# Fitting a nanobody to a GYD domain

The surface in question is a helix and the neighboring strands of a GYD domain-containing protein from a Chloroflexota bacterium. It mixes hydrophobic side chains with charged ones, and the binder is a 120-residue nanobody.

Target: MSTRVALIVIGTFKQDWFGLAPVAQSDFVARVGKIADAAGLEPQTGYRLTATPGAFLEVWEGADRTAVDQAVRELQAMGYTRYIDARWLIGEREVGEPKVRASRSTNGPKVRRR

Starting nanobody: QVQLQESGGGLVQAGGSLRLSCAASGRTSGIYEMAWFRQTPGKEREFVAAIFWLLGSTLYADSVKGRLTISRGNAKNTVSLQMNVLKPDDTAVYYCAAGKYLFDGDPVYWGQGTQVTVSS

The predicted pose of the binder on its target:
Amino acid sequence: MSTRVALIVIGTFKQDWFGLAPVAQSDFVARVGKIADAAGLEPQTGYRLTATPGAFLEVWEGADRTAVDQAVRELQAMGYTRYIDARWLIGEREVGEPKVRASRSTNGPKVRRR
Amino acid sequence: QVQLQESGGGLVQAGGSLRLSCAASGRTSGIYEMAWFRQTPGKEREFVAAIFWLLGSTLYADSVKGRLTISRGNAKNTVSLQMNVLKPDDTAVYYCAAGKYLFDGDPVYWGQGTQVTVSS
């Protein structure tokens, strides 16, 4: 029984990235993807951040904290931060379903029976 | 199976602009990369631009940097190629490609191509 864990990467490509030949850029992206795949992480969404050229936000989801921690270690070991200034954020999925049935009228709390 | 459908090709004068679009349908869950290639008769397909869902990154052939822009389209699983300041040398059939890791030996799905013709 495990709580799903998000890995959120806020990153900015460094200048050296833009000097790579296309094949080298593609090789790097494939290596990142394969590390994530091996850890069981699934890409969820991504955004290009408009305030800074080359900036992005990317969300991955894994089965547990161990999977995410391992992926981060392997990404760092393969040289991820050579080309990307990255901030790593880890979040657990909120547990439980919304509980919004206690008061259903158009006003505040109803009289409770106790 | 993934099917790719290109659109937006046509005839344009040098210096003009065109916007190509490609939509992927079918089993798209394993598609991490989409790209544009182009081909003239008698030559091999030439890489133009790629967009990677991973890392939110794009890459371009040197010959098109600053003139062509790949981006995600308005619809899901769609990419666009905005082509500006077109030159006669840009005349080719443009193919959309998609796959998991396009440049790493994985299977590549191809569209049927759309003709772009740039007159001088």

Every structure and effect here comes from a prediction model, with no binding measured. Residues are numbered sequentially along each chain, not by an antibody scheme. Each design mutates the parent, the best nanobody so far.

## Design 1: Y32W+F52M

The model cannot reliably place the starting nanobody, so Y32 in CDR1 and F52 in CDR2 have no known partners. Does Y32W+F52M strengthen binding?

Prediction: no, it roughly matches the parent, which stays. W32 meets target P43, and M52 meets target S26 and V29. Their separate effects are unknown.

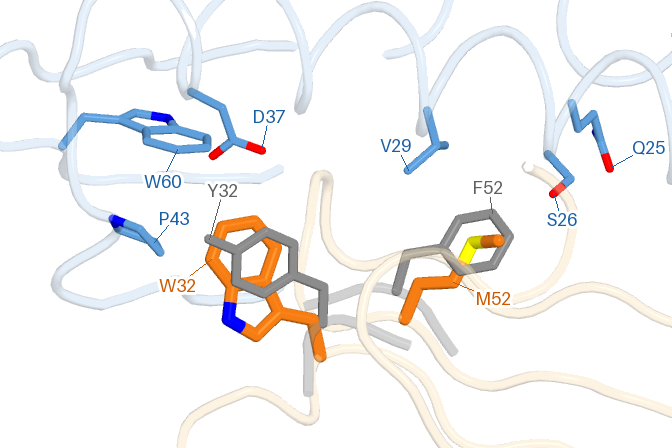
Y32W+F52M near target S26, V29 and P43, with old side chains gray, new ones orange and target residues blue. Dashes in these pictures mark polar contacts in a single prediction; only those that persist from model to model count as bonds in the text.

## Design 2: F103P

F103, in CDR3, also has no established contacts. True or false: F103P and the parent bind about equally?

Prediction: false, the variant binds worse. Its placement remains uncertain, leaving no contacts to explain the drop.

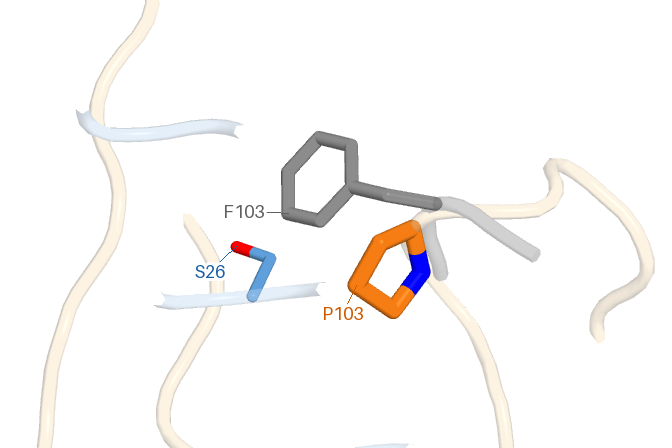
F103P near target S26.

## Design 3: S57N+Y101F

S57 in CDR2 and Y101 in CDR3 likewise lack known partners. Is S57N+Y101F a stronger binder than the parent?

Prediction: yes, stronger, and it becomes the parent. The nanobody now settles on the target helix, N57 against Q25 and V29, and F101 against G33, K34 and D37. This design alone cannot divide the credit.

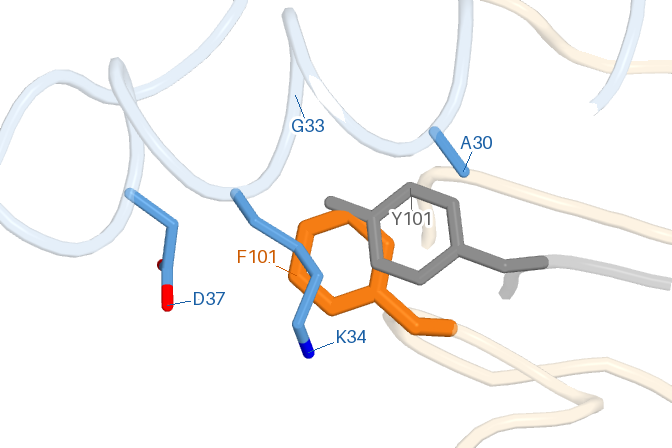
Y101F beside target A30, G33, K34 and D37.

## Design 4: F101Y

F101 lies over target G33, K34 and D37, and F101Y restores its hydroxyl. Is binding stronger or weaker?

Prediction: much weaker, with no dependable placement. N57 is still present, so phenylalanine matters in its own right. The hydroxyl may be hard to accommodate against the helix.

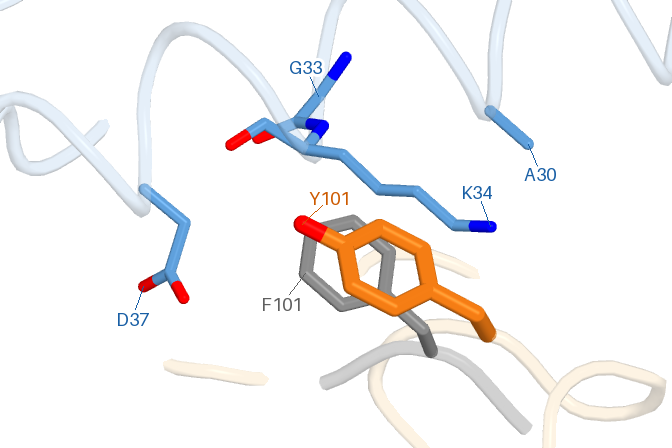
F101Y beside target A30, G33, K34 and D37.

## Design 5: F101L

F101L replaces the ring over target G33, K34 and D37 with a branched side chain. Before we order it, does it hurt binding?

Prediction: yes, badly, and the docking becomes uncertain. Hydrophobicity alone seems insufficient; a flat ring probably suits the space that glycine leaves on a helix.

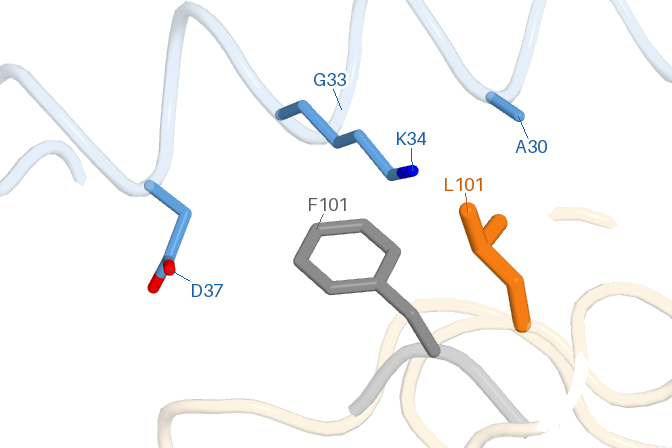
F101L beside target A30, G33, K34 and D37.

## Design 6: K100N

K100 in CDR3 forms a salt bridge with target D37. Would switching to K100N improve our binder?

Prediction: no, a setback. The model is unsure where the variant sits. Short, neutral asparagine cannot supply the charge pair, a likely cause.

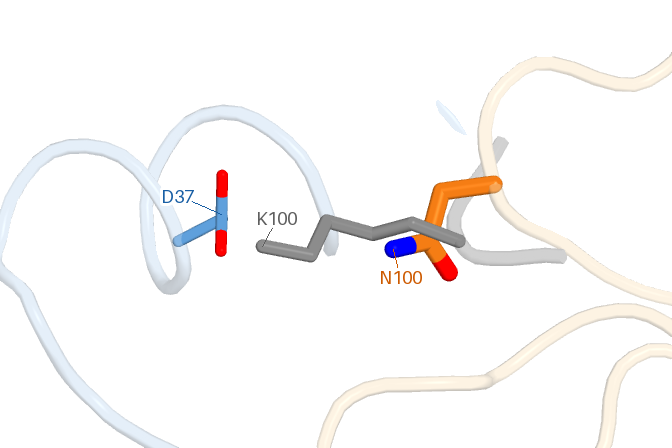
K100N near target D37, with the variant laid onto the parent's pose.

## Design 7: L55R

L55 in CDR2 nestles among target F13, V29, F56 and E58, and its backbone hydrogen-bonds to E58. Does L55R bring stronger binding?

Prediction: no, binding weakens sharply, and no clear docking emerges. Despite the nearby glutamate, this mostly hydrophobic pocket probably resists a long, charged side chain.

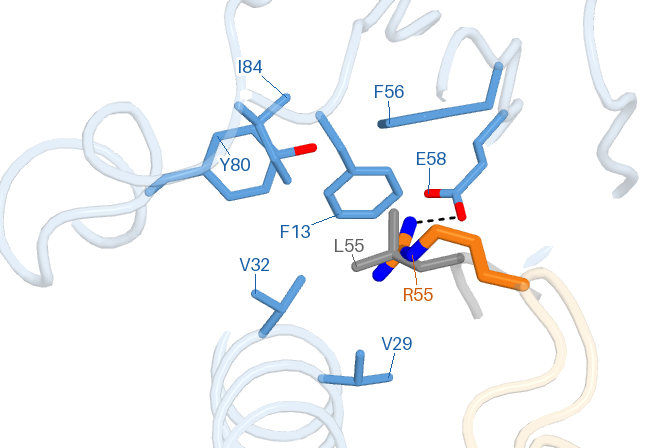
L55R among target F13, V29, F56 and E58.

## Design 8: L59Y

L59 in CDR2 touches P22, V23 and S26 at the start of the target helix. True or false: L59Y binds about as well as the parent?

Prediction: false, it binds worse and cannot be placed with confidence. Tyrosine may be too bulky here.

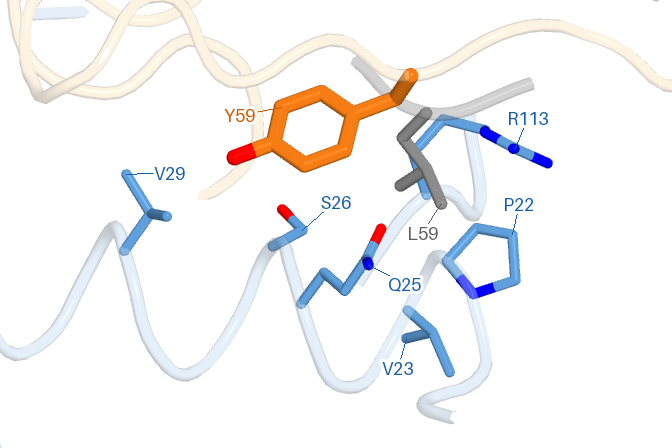
L59Y near target P22, V23 and S26.

## Design 9: F52L

F52 rests against target V29. Is F52L a stronger binder?

Prediction: no, weaker. L52 still reaches V29, but N57 loses target Q25 and L59 loses target V23. The ring may help position the rest of CDR2.

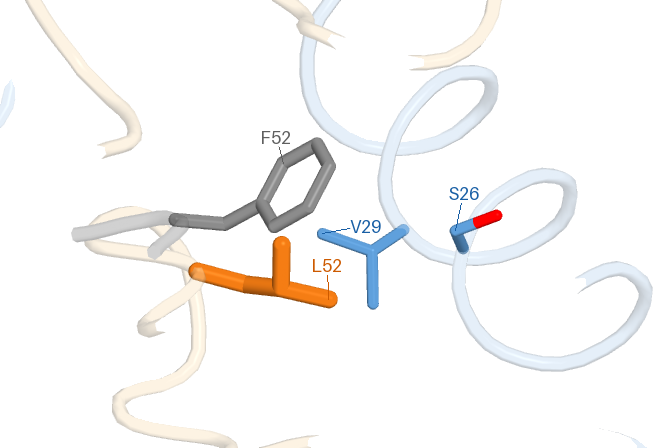
F52L beside target S26 and V29.

## Design 10: Y32W

In this parent, Y32 touches target P43 and D37, hydrogen-bonding to the latter. With Y32W alone, is binding stronger or weaker?

Prediction: much stronger, giving a new parent. W32 gives up the hydrogen bond, keeps touching D37 and P43, and adds target G33 and W60, while N57 loses target Q25. The larger ring probably fills the gap between helix and strands better. Design 1 showed no such gain, but it included F52M and lacked N57 and F101.

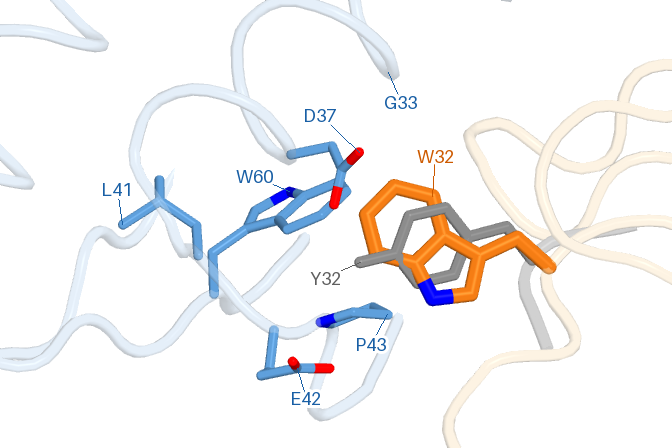
Y32W among target G33, D37, P43 and W60.

## Design 11: F101W

F101W enlarges the ring lying over target G33, K34 and D37. Before it goes on the order sheet, does it hurt binding?

Prediction: yes, severely. The nanobody shifts and W101 loses D37. N57 gains a hydrogen bond to target S26, but D104 loses its packing against target K34. With tyrosine and leucine also disfavored, this site appears to need phenylalanine's particular size and shape.

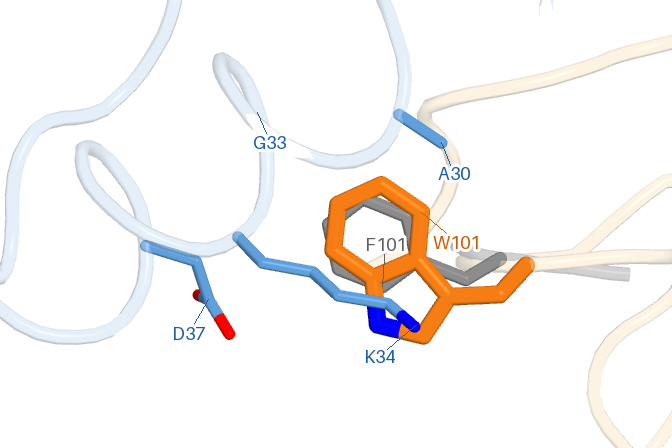
F101W beside target A30, G33, K34 and D37.

## Design 12: L54F

L54 in CDR2 contacts target V29, V32 and W60. Would L54F improve on the parent?

Prediction: yes, a large improvement, and it is carried forward. F54 keeps V29 and W60 and trades V32 for G33. F52 now also reaches target A30, and L55 target V32. An aromatic ring next to the target's tryptophan plausibly tightens the whole loop's fit.

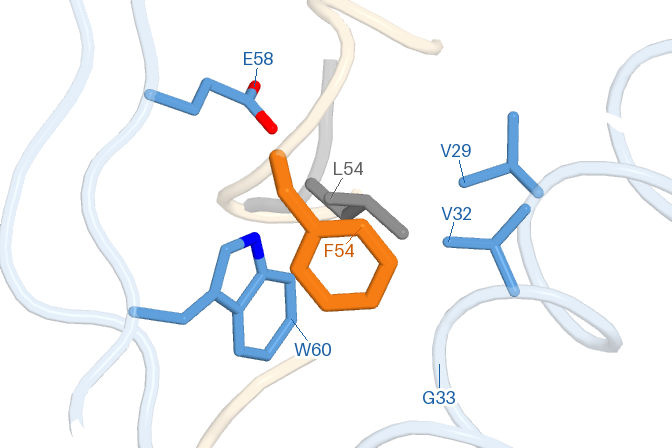
L54F among target V29, V32, G33 and W60.

## Design 13: D104E

D104 in CDR3 makes a salt bridge with target K34. Does the longer acid of D104E strengthen binding?

Prediction: no, it about matches the parent, which stays. E104 touches K34 without the salt bridge, and the nanobody's D106 forms one instead, perhaps compensating.

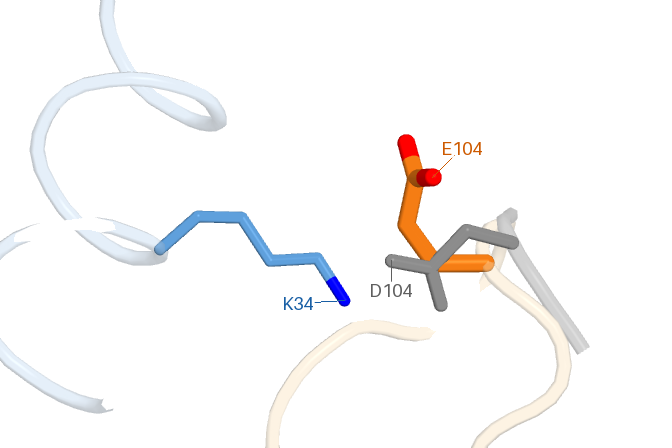
D104E beside target K34.

## Design 14: L55I

L55 now contacts target F13, V29, V32, F56, E58 and I84, with its backbone hydrogen bond to E58 intact. True or false: its isomer, in L55I, binds about equally?

Prediction: false, it binds far worse. The nanobody moves, and I55 keeps only V29, losing the hydrogen bond too. Branching next to the backbone probably spoils the fit, so the pocket seems to select for shape as well as hydrophobicity.

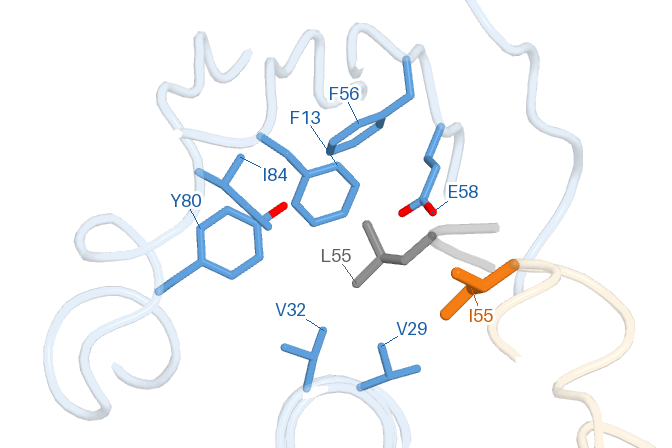
L55I near target F13, V29, V32, F56, E58 and I84.

## Design 15: W32E

W32 spans target G33, D37, P43 and W60. Is W32E a stronger binder?

Prediction: no, far weaker, with no trustworthy placement. Glutamate removes the broad ring and may put a negative charge beside D37, both likely costs.

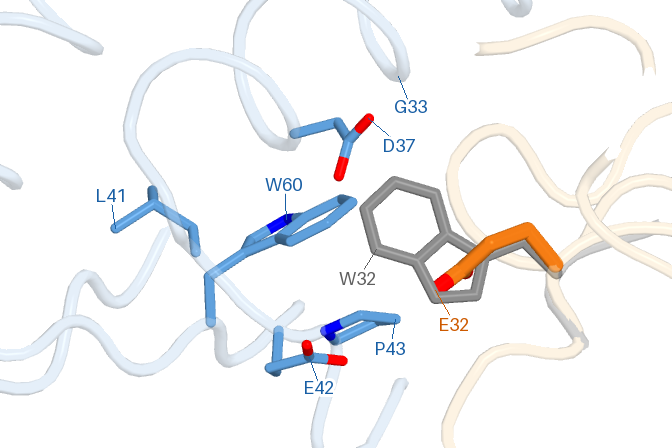
W32E near target G33, D37, P43 and W60, with the variant laid onto the parent's pose.

## Design 16: N57Q

N57 touches target V29, and N57Q lengthens it by a methylene. Is binding stronger or weaker?

Prediction: weaker. Q57 keeps V29 and adds target W17, while W32 gains target A36 and F54 target V32. However, F52 loses target A30, and L59 loses target P22 and V23. The longer side chain may ease that end of CDR2 off the helix.

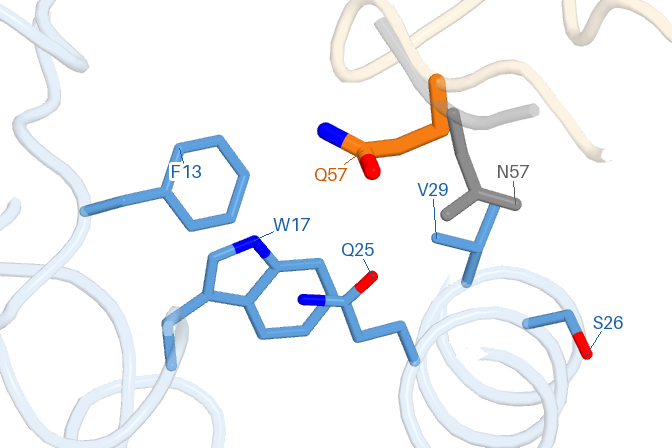
N57Q near target W17 and V29.

## Design 17: K100N

K100 still pairs with target D37 in the parent that carries W32 and F54. Before ordering K100N in this background, should we expect it to hurt binding?

Prediction: yes, greatly, and the docking again turns uncertain. Better packing elsewhere apparently cannot replace the salt bridge.

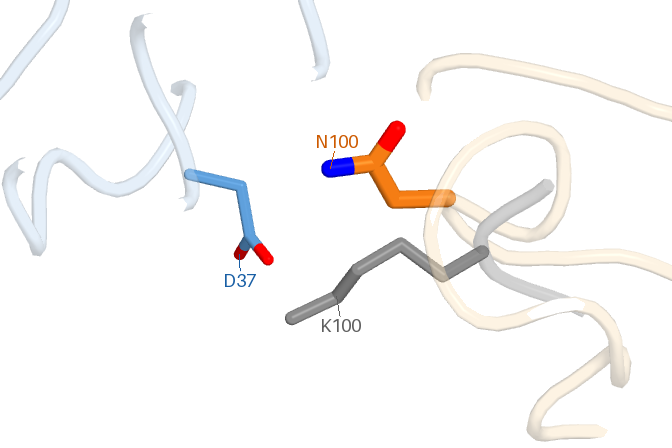
K100N near target D37.

## The resulting nanobody

The best is design 12, carrying Y32W+L54F+S57N+Y101F. It is predicted to bind far better than the start, through a confidently modelled interface.

Final nanobody: QVQLQESGGGLVQAGGSLRLSCAASGRTSGIWEMAWFRQTPGKEREFVAAIFWFLGNTLYADSVKGRLTISRGNAKNTVSLQMNVLKPDDTAVYYCAAGKFLFDGDPVYWGQGTQVTVSS

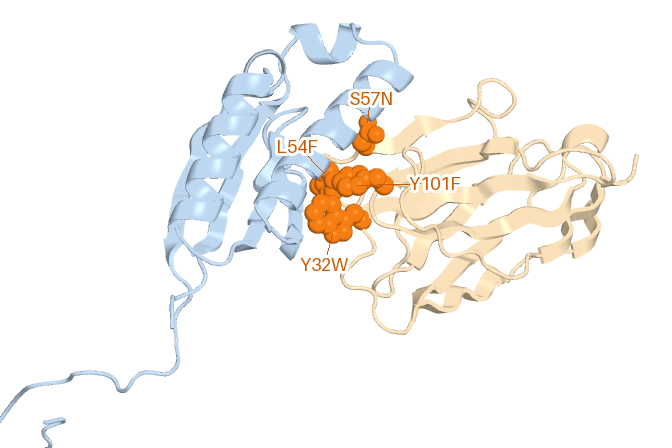
The final complex, with the target pale blue, the nanobody pale orange and side chains changed from the start as orange spheres.

## What this target wants

The predictions favor aromatic rings around the target's G33: nanobody W32 and F54 reaching across to target W60, and F101 along the helix. Nanobody position 55 wants leucine, filling the pocket by target F13, V29, V32, F56 and I84 while its backbone bonds to E58. F52, N57 and L59 cover the earlier part of the helix, and each is favored over the replacement tested alone.

Among the charges, the predictions favor keeping K100 opposite target D37. The partner for target K34 looks more flexible, with either acid tolerated at nanobody position 104.

They disfavor glutamate at 32, arginine or isoleucine at 55, a neutral asparagine at 100, and tyrosine, leucine or tryptophan at 101. Smaller predicted penalties come with leucine at 52, glutamine at 57, tyrosine at 59 and, in the starting nanobody, proline at 103. On this surface, even chemically similar side chains are often poor substitutes.